Fitting an antibody to signal recognition particle 19 kDa protein

A phenylalanine stands near the start of the target's chain, its aromatic ring following a run of mostly oily residues and an arginine. The target is the signal recognition particle 19 kDa protein from Methanomicrobiales, or possibly one domain of it, and the binder was an antibody Fv. All structures and changes in binding described here were predicted by computation, not measured.

Target sequence: MIIPVIRFTDQTVIMEDERILYPCYFNKELKRSEGRRVPVSAGITKPDTQNIYKAAKKAGLSARTEESKHPAHWTEKGGRIIVSWKGSKEILIKKIAEKLSEGN

Starting antibody: VH: QVQLVQSGPEVKKPGASVKVSCKASGYNLTGLPISWVRQAPGQGLEWLGWIYLSSGTTNYAQKFQGRVTMTTDTSTSTASMELRSLRSDDTAVYYCARLELKPINNPNDYTPIGFDPWGQGTLVTVSS VL: DIQMTQSPVSLSASVGDRVTITCRASQSVSNFLNWYQQKPGRAPKLLIYYASTLQTGGPSRFSGRGSETEFSLTISSLQPEDFATYYCQQVFGEPWTFGQGTKLEIK

This is the structural model for those sequences.
Amino acid sequence: MIIPVIRFTDQTVIMEDERILYPCYFNKELKRSEGRRVPVSAGITKPDTQNIYKAAKKAGLSARTEESKHPAHWTEKGGRIIVSWKGSKEILIKKIAEKLSEGN
Amino acid sequence: QVQLVQSGPEVKKPGASVKVSCKASGYNLTGLPISWVRQAPGQGLEWLGWIYLSSGTTNYAQKFQGRVTMTTDTSTSTASMELRSLRSDDTAVYYCARLELKPINNPNDYTPIGFDPWGQGTLVTVSS
Amino acid sequence: DIQMTQSPVSLSASVGDRVTITCRASQSVSNFLNWYQQKPGRAPKLLIYYASTLQTGGPSRFSGRGSETEFSLTISSLQPEDFATYYCQQVFGEPWTFGQGTKLEIK
């Protein structure tokens, strides 16, 4: 099926109701200064974008993956996930972490 | 809550240029593109193109290619459209509008939704 | 360019009537078809996108249907505030084009 597509190669278009998540937020092997944003007990080993995507779907959230085009920041290597969410990013991160721990 | 406020009306002679500005309030400049649409008196609507504020990426309707320049000033949350070599049939109300987009599963890919909200419009009169 | 043709060009109806306005595309636009309402002296307002999805905050008496080349907008029970001109718009192929409009007058 042909659909009209607009592509932004150098910039993510972030909708008002979207949040960006990086796998490093959930990596129990990282220090918080290295990008981890959950307690070690809530993290997993070497998370990737598929892990986070599946967790978002288990939480009933709409999500998509995105390949980083400009990996100048170490936390953006290996892509990122865009999740539909209107609330605080911290609540979203906790919700995703819960689903990650239920089934790696 | 999101508002687009446009510059005031303009009167121009044929051959001149006009620049219409559109200031956004209530949302992030990196959010969505600004589209431009005009409406001649008593007539329908005509799309001129859009500009993405963050990168300055433009997409002009072919009819206006070479005559239109769209620009942004991120420090003031302002998009501008300049139309050159004006003719009397360029007399119209010029609108800016936010182009709403739906993300799709490919990275950085979006499909258009529509235009919402719109600015109040700017009357440009071209007469000799 | 994809031409969008609306009918009727103008229409008079009474409060409470069911009104249907049509829009035809010169080639398929799938479901990438919008409807706008414009009151005199005002900017257009998005009512319906993707042929049938009512914009947030829009009155439920408005509905859209159709796909490909034939589309319609229906007002199930006309209200006095529905006096306006209605435009369809395709966003399938550039340049994005509008129908010529349908002026709805209330008797």

H: and L: mark the antibody's heavy and light chains, and residues without a prefix belong to the target. Numbering runs sequentially along each chain. The starting design, which had no reliable pose on the target, served as the first lead.

The first variant combined H:I104L and H:Y110F in CDR-H3 with L:F92M in CDR-L3, and the modelled interaction got stronger. A defined pose appeared. H:L104 lay against I3 and V5, L:M92 against I2 and P4, and H:F110 against F8, V13 and M15, with a backbone-to-backbone hydrogen bond to I6. Nonpolar side chains plausibly suited this greasy stretch, though no single replacement could take the credit. This became the current lead.

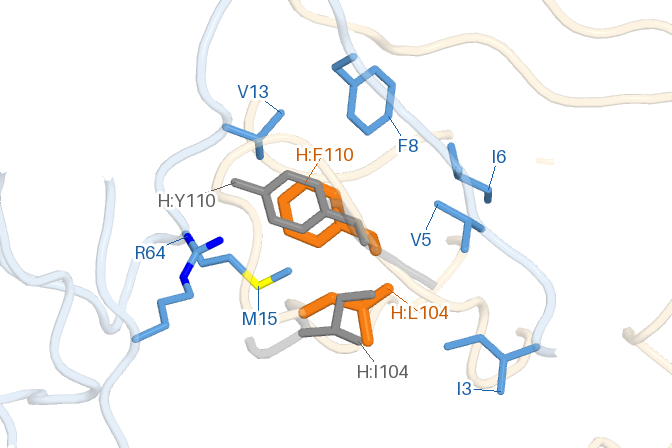
H:Y110F and H:I104L near I3, V5, I6 and F8, with old side chains in gray, new ones in orange and target residues in blue. The close-ups each come from a single predicted structure, whose polar contacts are dashed; only those that persist from model to model count as bonds in the text.

H:L101K, in CDR-H3, weakened the modelled interaction. The leucine had rested on F8 and M15, and with lysine no dependable pose remained. A charge was probably unwelcome between those nonpolar neighbours.

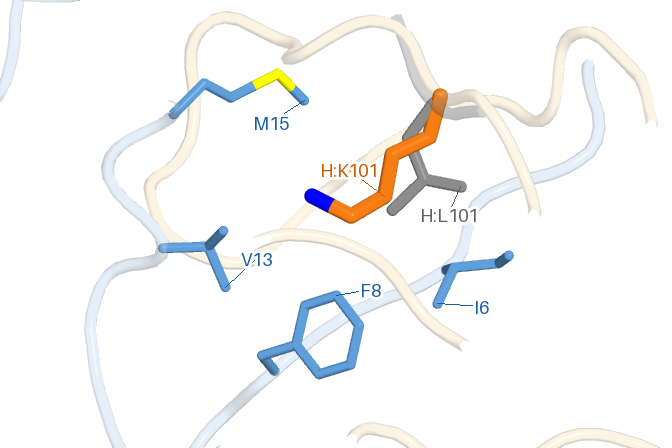
H:L101K laid onto the earlier pose, beside F8 and M15.

Pairing H:L101F with H:F110M also made the modelled interaction weaker. Both original residues had pressed on F8 and M15, and the variant had no convincing pose. Since both replacements were hydrophobic, shape may have mattered as well as greasiness.

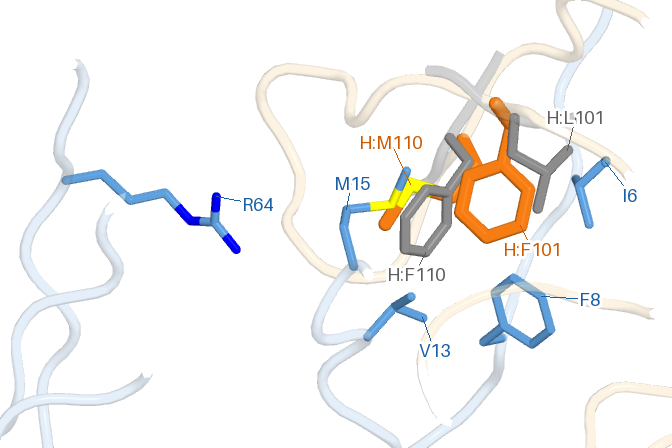
H:F110M and H:L101F with I6, F8, V13 and M15.

With H:N28M in CDR-H1, the modelled interaction stayed about the same. Asparagine and methionine each only grazed E16, so the lead was kept.

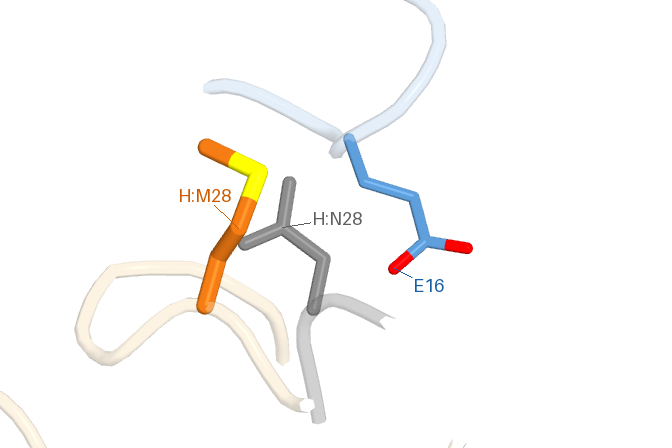
H:N28M next to E16.

H:P33V in CDR-H1 and H:Y52R in CDR-H2 together strengthened the modelled interaction. Valine settled against F8, which proline had only brushed, while arginine kept the tyrosine's contact with F8 but not with V13. The pose shifted, parting H:L32 from M15, H:F110 from V13 and H:P112 from I6. Closer packing around F8 may have outweighed those losses, and both replacements entered the current lead.

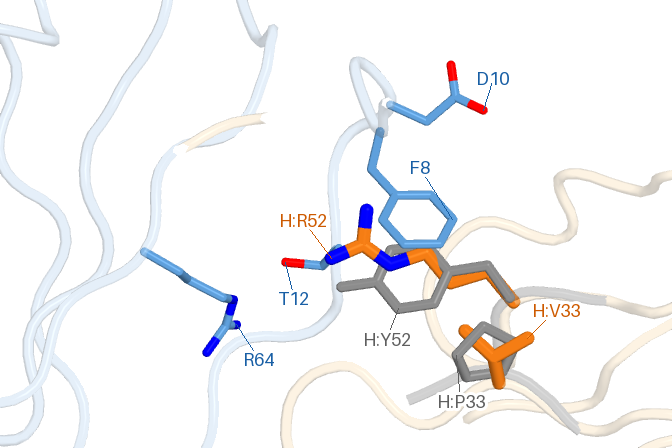
H:Y52R and H:P33V near F8 and D10, with the old binder laid onto the new pose.

The modelled interaction weakened with H:L29Y, H:S54Y and H:L104W, one in each heavy-chain CDR. H:L29 had made no lasting contact, H:S54 had skimmed Q11 and V13, and H:L104 had packed against I3 and V5. With all three enlarged to aromatics, the pose became uncertain. Crowding was possible, but could not be traced to one position.

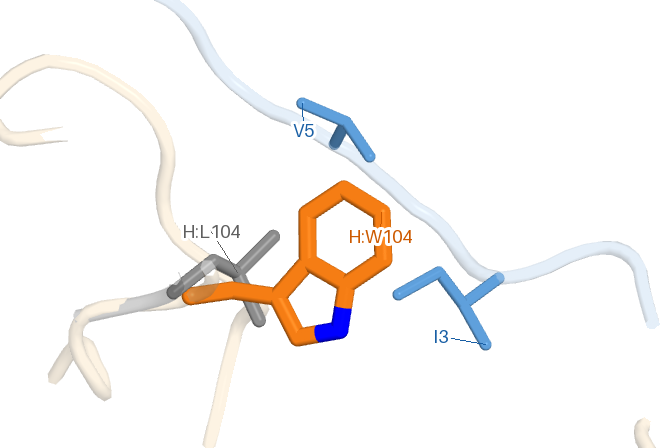
H:L104W laid onto the earlier pose, beside I3 and V5.

H:T57I in CDR-H2, along with H:L101D, left the modelled interaction far weaker. No trustworthy pose survived. The threonine had had no steady partner, whereas the leucine had leaned on F8, so a carboxylate beside that ring was the likelier cause.

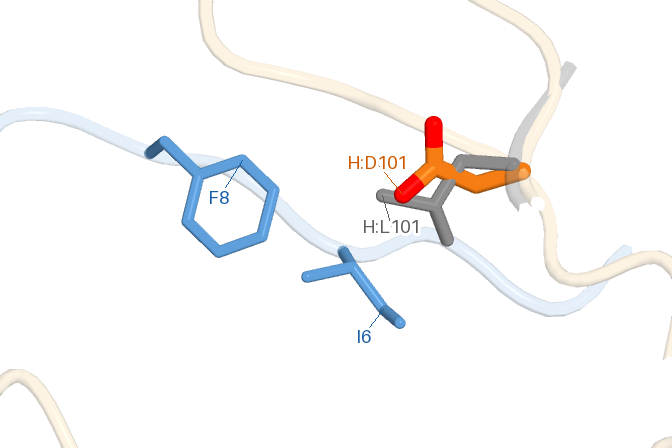
H:L101D laid onto the earlier pose, near I6 and F8.

H:N28M, tried again on the current lead, made no real difference to the modelled interaction. The asparagine had had no regular contact, and in a shifted pose methionine just reached E66 and E67. H:P112 regained I6, but the lead stood.

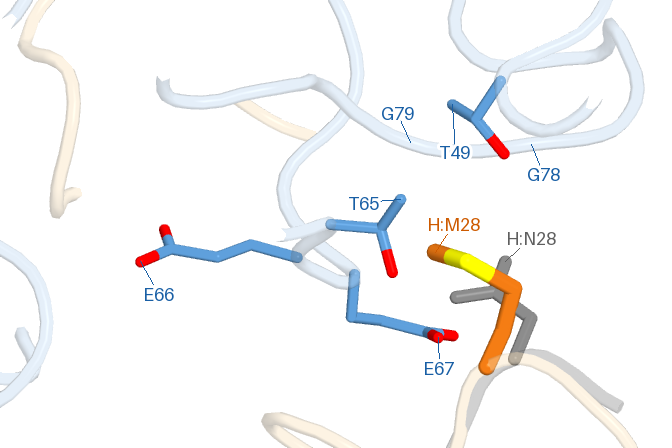
H:N28M near E66 and E67, with the old binder laid onto the new pose.

Combining H:T111R in CDR-H3 with L:F32Y in CDR-L1 gave a weaker modelled interaction. Arginine brushed I3 and P4 where threonine had brushed P4, and tyrosine covered I3 and P4 as phenylalanine had. The pose moved, but the contacts offered no clear explanation. Added polarity near a nonpolar patch may have contributed.

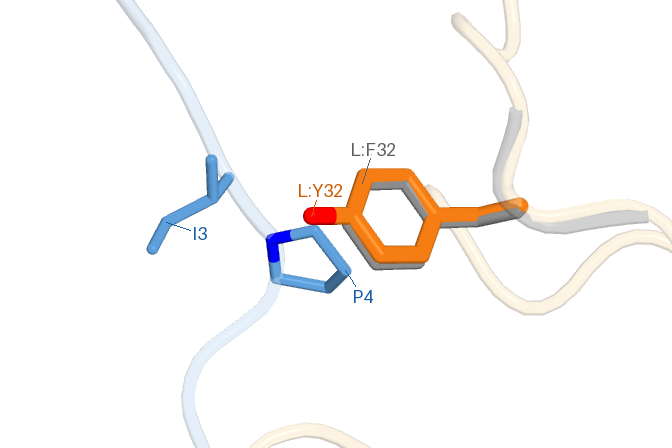
L:F32Y against I3 and P4, with the old binder laid onto the new pose.

H:N105E in CDR-H3 left the modelled interaction essentially unchanged. Although the pose shifted, neither residue held a steady contact, and the replacement was not kept.

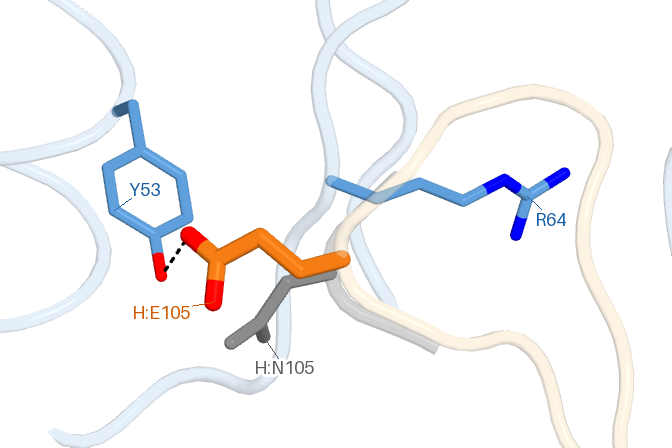
H:N105E with Y53 and R64, the old binder laid onto the new pose.

Under H:L99R and H:F110W, both in CDR-H3, the modelled interaction got weaker. The antibody took a different pose, in which arginine lacked the leucine's faint contact with I6. Tryptophan merely grazed V5, without the phenylalanine's packing on F8 or its backbone bond to I6. Losing that attachment could explain the decline, though either replacement might have triggered it.

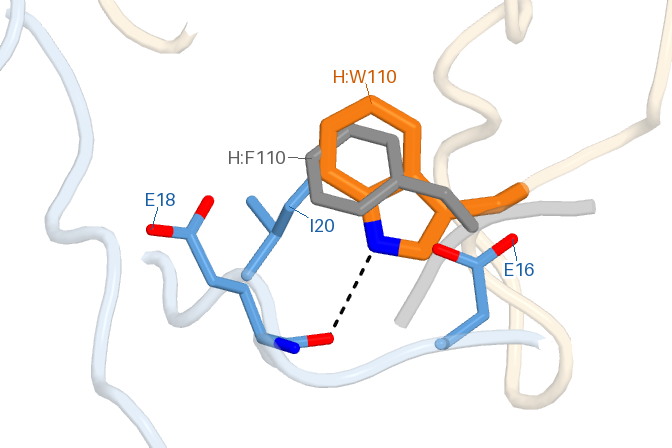
H:F110W with E16, E18 and I20, the old binder laid onto the new pose.

The CDR-H3 trio H:L99F, H:L101P and H:T111Y made the modelled interaction much weaker. Light contacts from H:L99 to I6 and H:T111 to P4, and the packing of H:L101 on F8, gave way to an unresolved pose. Proline may have distorted the loop, but every other substitute for H:L101 had also come with a lost pose, suggesting that leucine fitted particularly well.

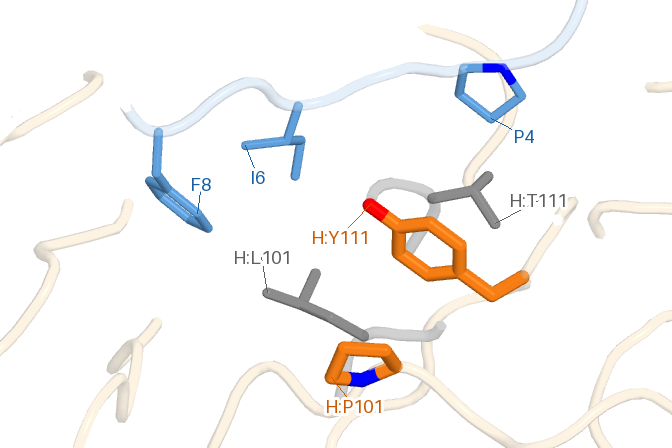
H:T111Y and H:L101P laid onto the earlier pose, near P4, I6 and F8.

H:N108D and H:T111V in CDR-H3, with L:S30N in CDR-L1, held the modelled interaction about level. Aspartate kept the backbone bond to F8 and added packing there, while valine lightly met I3 as well as P4. L:N30, unlike the serine, engaged the target, resting on M1 and hydrogen bonding to the I2 backbone. As the pose shifted, H:P112 gained I6 and H:L104 lost I3. The new contacts brought no net benefit, and the lead stayed.

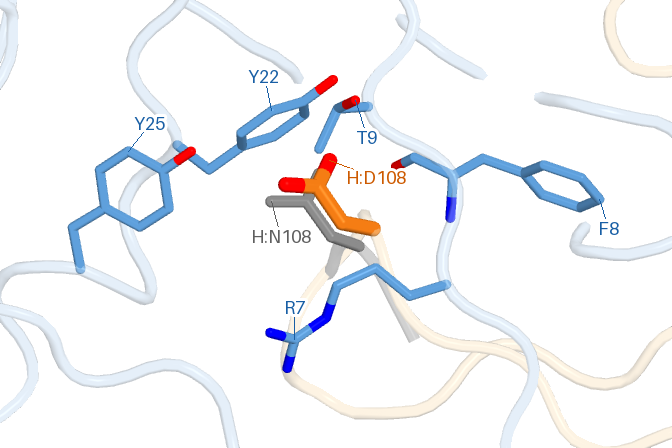
H:N108D near R7, F8 and T9, with the old binder laid onto the new pose.

H:K102E in CDR-H3 made the modelled interaction stronger. The lysine had had no stable partner, and glutamate only just reached K54, so the charge reversal may have eased repulsion from that lysine-bearing helix. The pose also shifted, letting H:N28 pack against R64 and hydrogen bond to it and to the A63 backbone. This variant became the current lead.

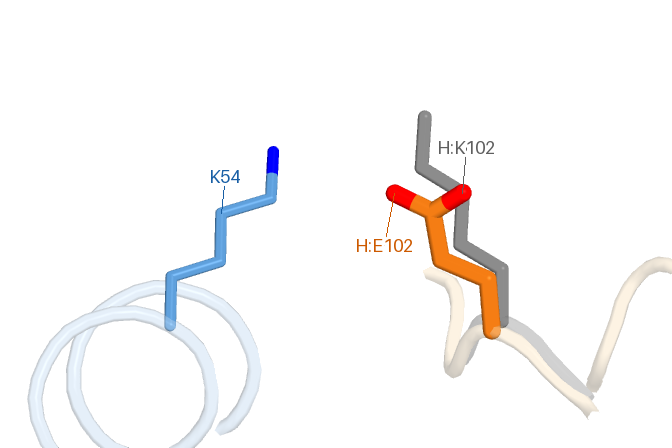
H:K102E near K54, with the old binder laid onto the new pose.

With H:T30S in CDR-H1 and H:N105T in CDR-H3, the modelled interaction strengthened. Serine kept the threonine's packing on T12 but traded a hydrogen bond to R64 for one to the V13 backbone. Position H:105 skimmed D48, T49 and Q50 both before and after, while H:N28 gained a backbone hydrogen bond to S84 and stopped packing on R64. The rearranged CDR-H1 bonds may have helped, though neither replacement was tested alone. Both were kept.

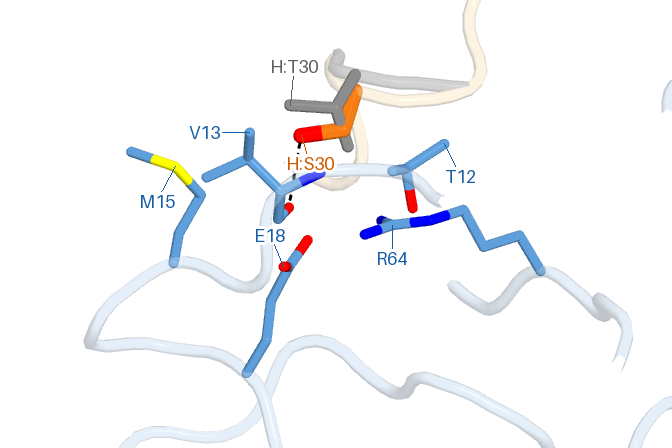
H:T30S among T12, V13 and R64.

That variant was the best overall, with a confidently modelled interface and predicted binding far stronger than at the start. It carried H:T30S, H:P33V, H:Y52R, H:K102E, H:I104L, H:N105T, H:Y110F and L:F92M.

Final antibody: VH: QVQLVQSGPEVKKPGASVKVSCKASGYNLSGLVISWVRQAPGQGLEWLGWIRLSSGTTNYAQKFQGRVTMTTDTSTSTASMELRSLRSDDTAVYYCARLELEPLTNPNDFTPIGFDPWGQGTLVTVSS VL: DIQMTQSPVSLSASVGDRVTITCRASQSVSNFLNWYQQKPGRAPKLLIYYASTLQTGGPSRFSGRGSETEFSLTISSLQPEDFATYYCQQVMGEPWTFGQGTKLEIK

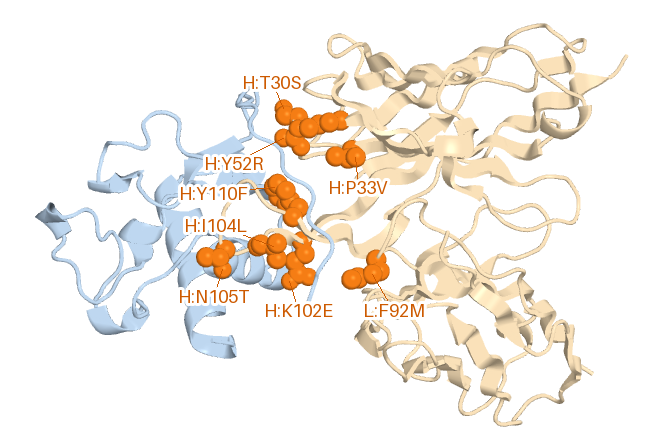
The whole final complex, with the target pale blue, the binder pale orange and side chains that differ from the start as orange spheres.

The predictions favored a mostly nonpolar cradle for F8, built from H:V33, H:W50, H:L101, H:F110 and H:R52, with backbone hydrogen bonds from H:F110 to I6 and H:N108 to F8. They also favored hydrophobic cover for I2 through I6, supplied by H:L104, H:P112, L:F32, L:M92 and L:W96.

Around that core, the final model paired opposite charges, H:R52 with D10 and H:D109 with R7, and glutamate was preferred to lysine at H:102, near K54. Small polar residues at H:28 and H:30 provided hydrogen bonds to A63, R64, S84 and V13, while H:P103 and H:P107 packed around Y53, T65 and E66. The predictions argued against charge at H:101 and, less directly, against any departure from leucine there or phenylalanine at H:110, or adding several bulky aromatics at once.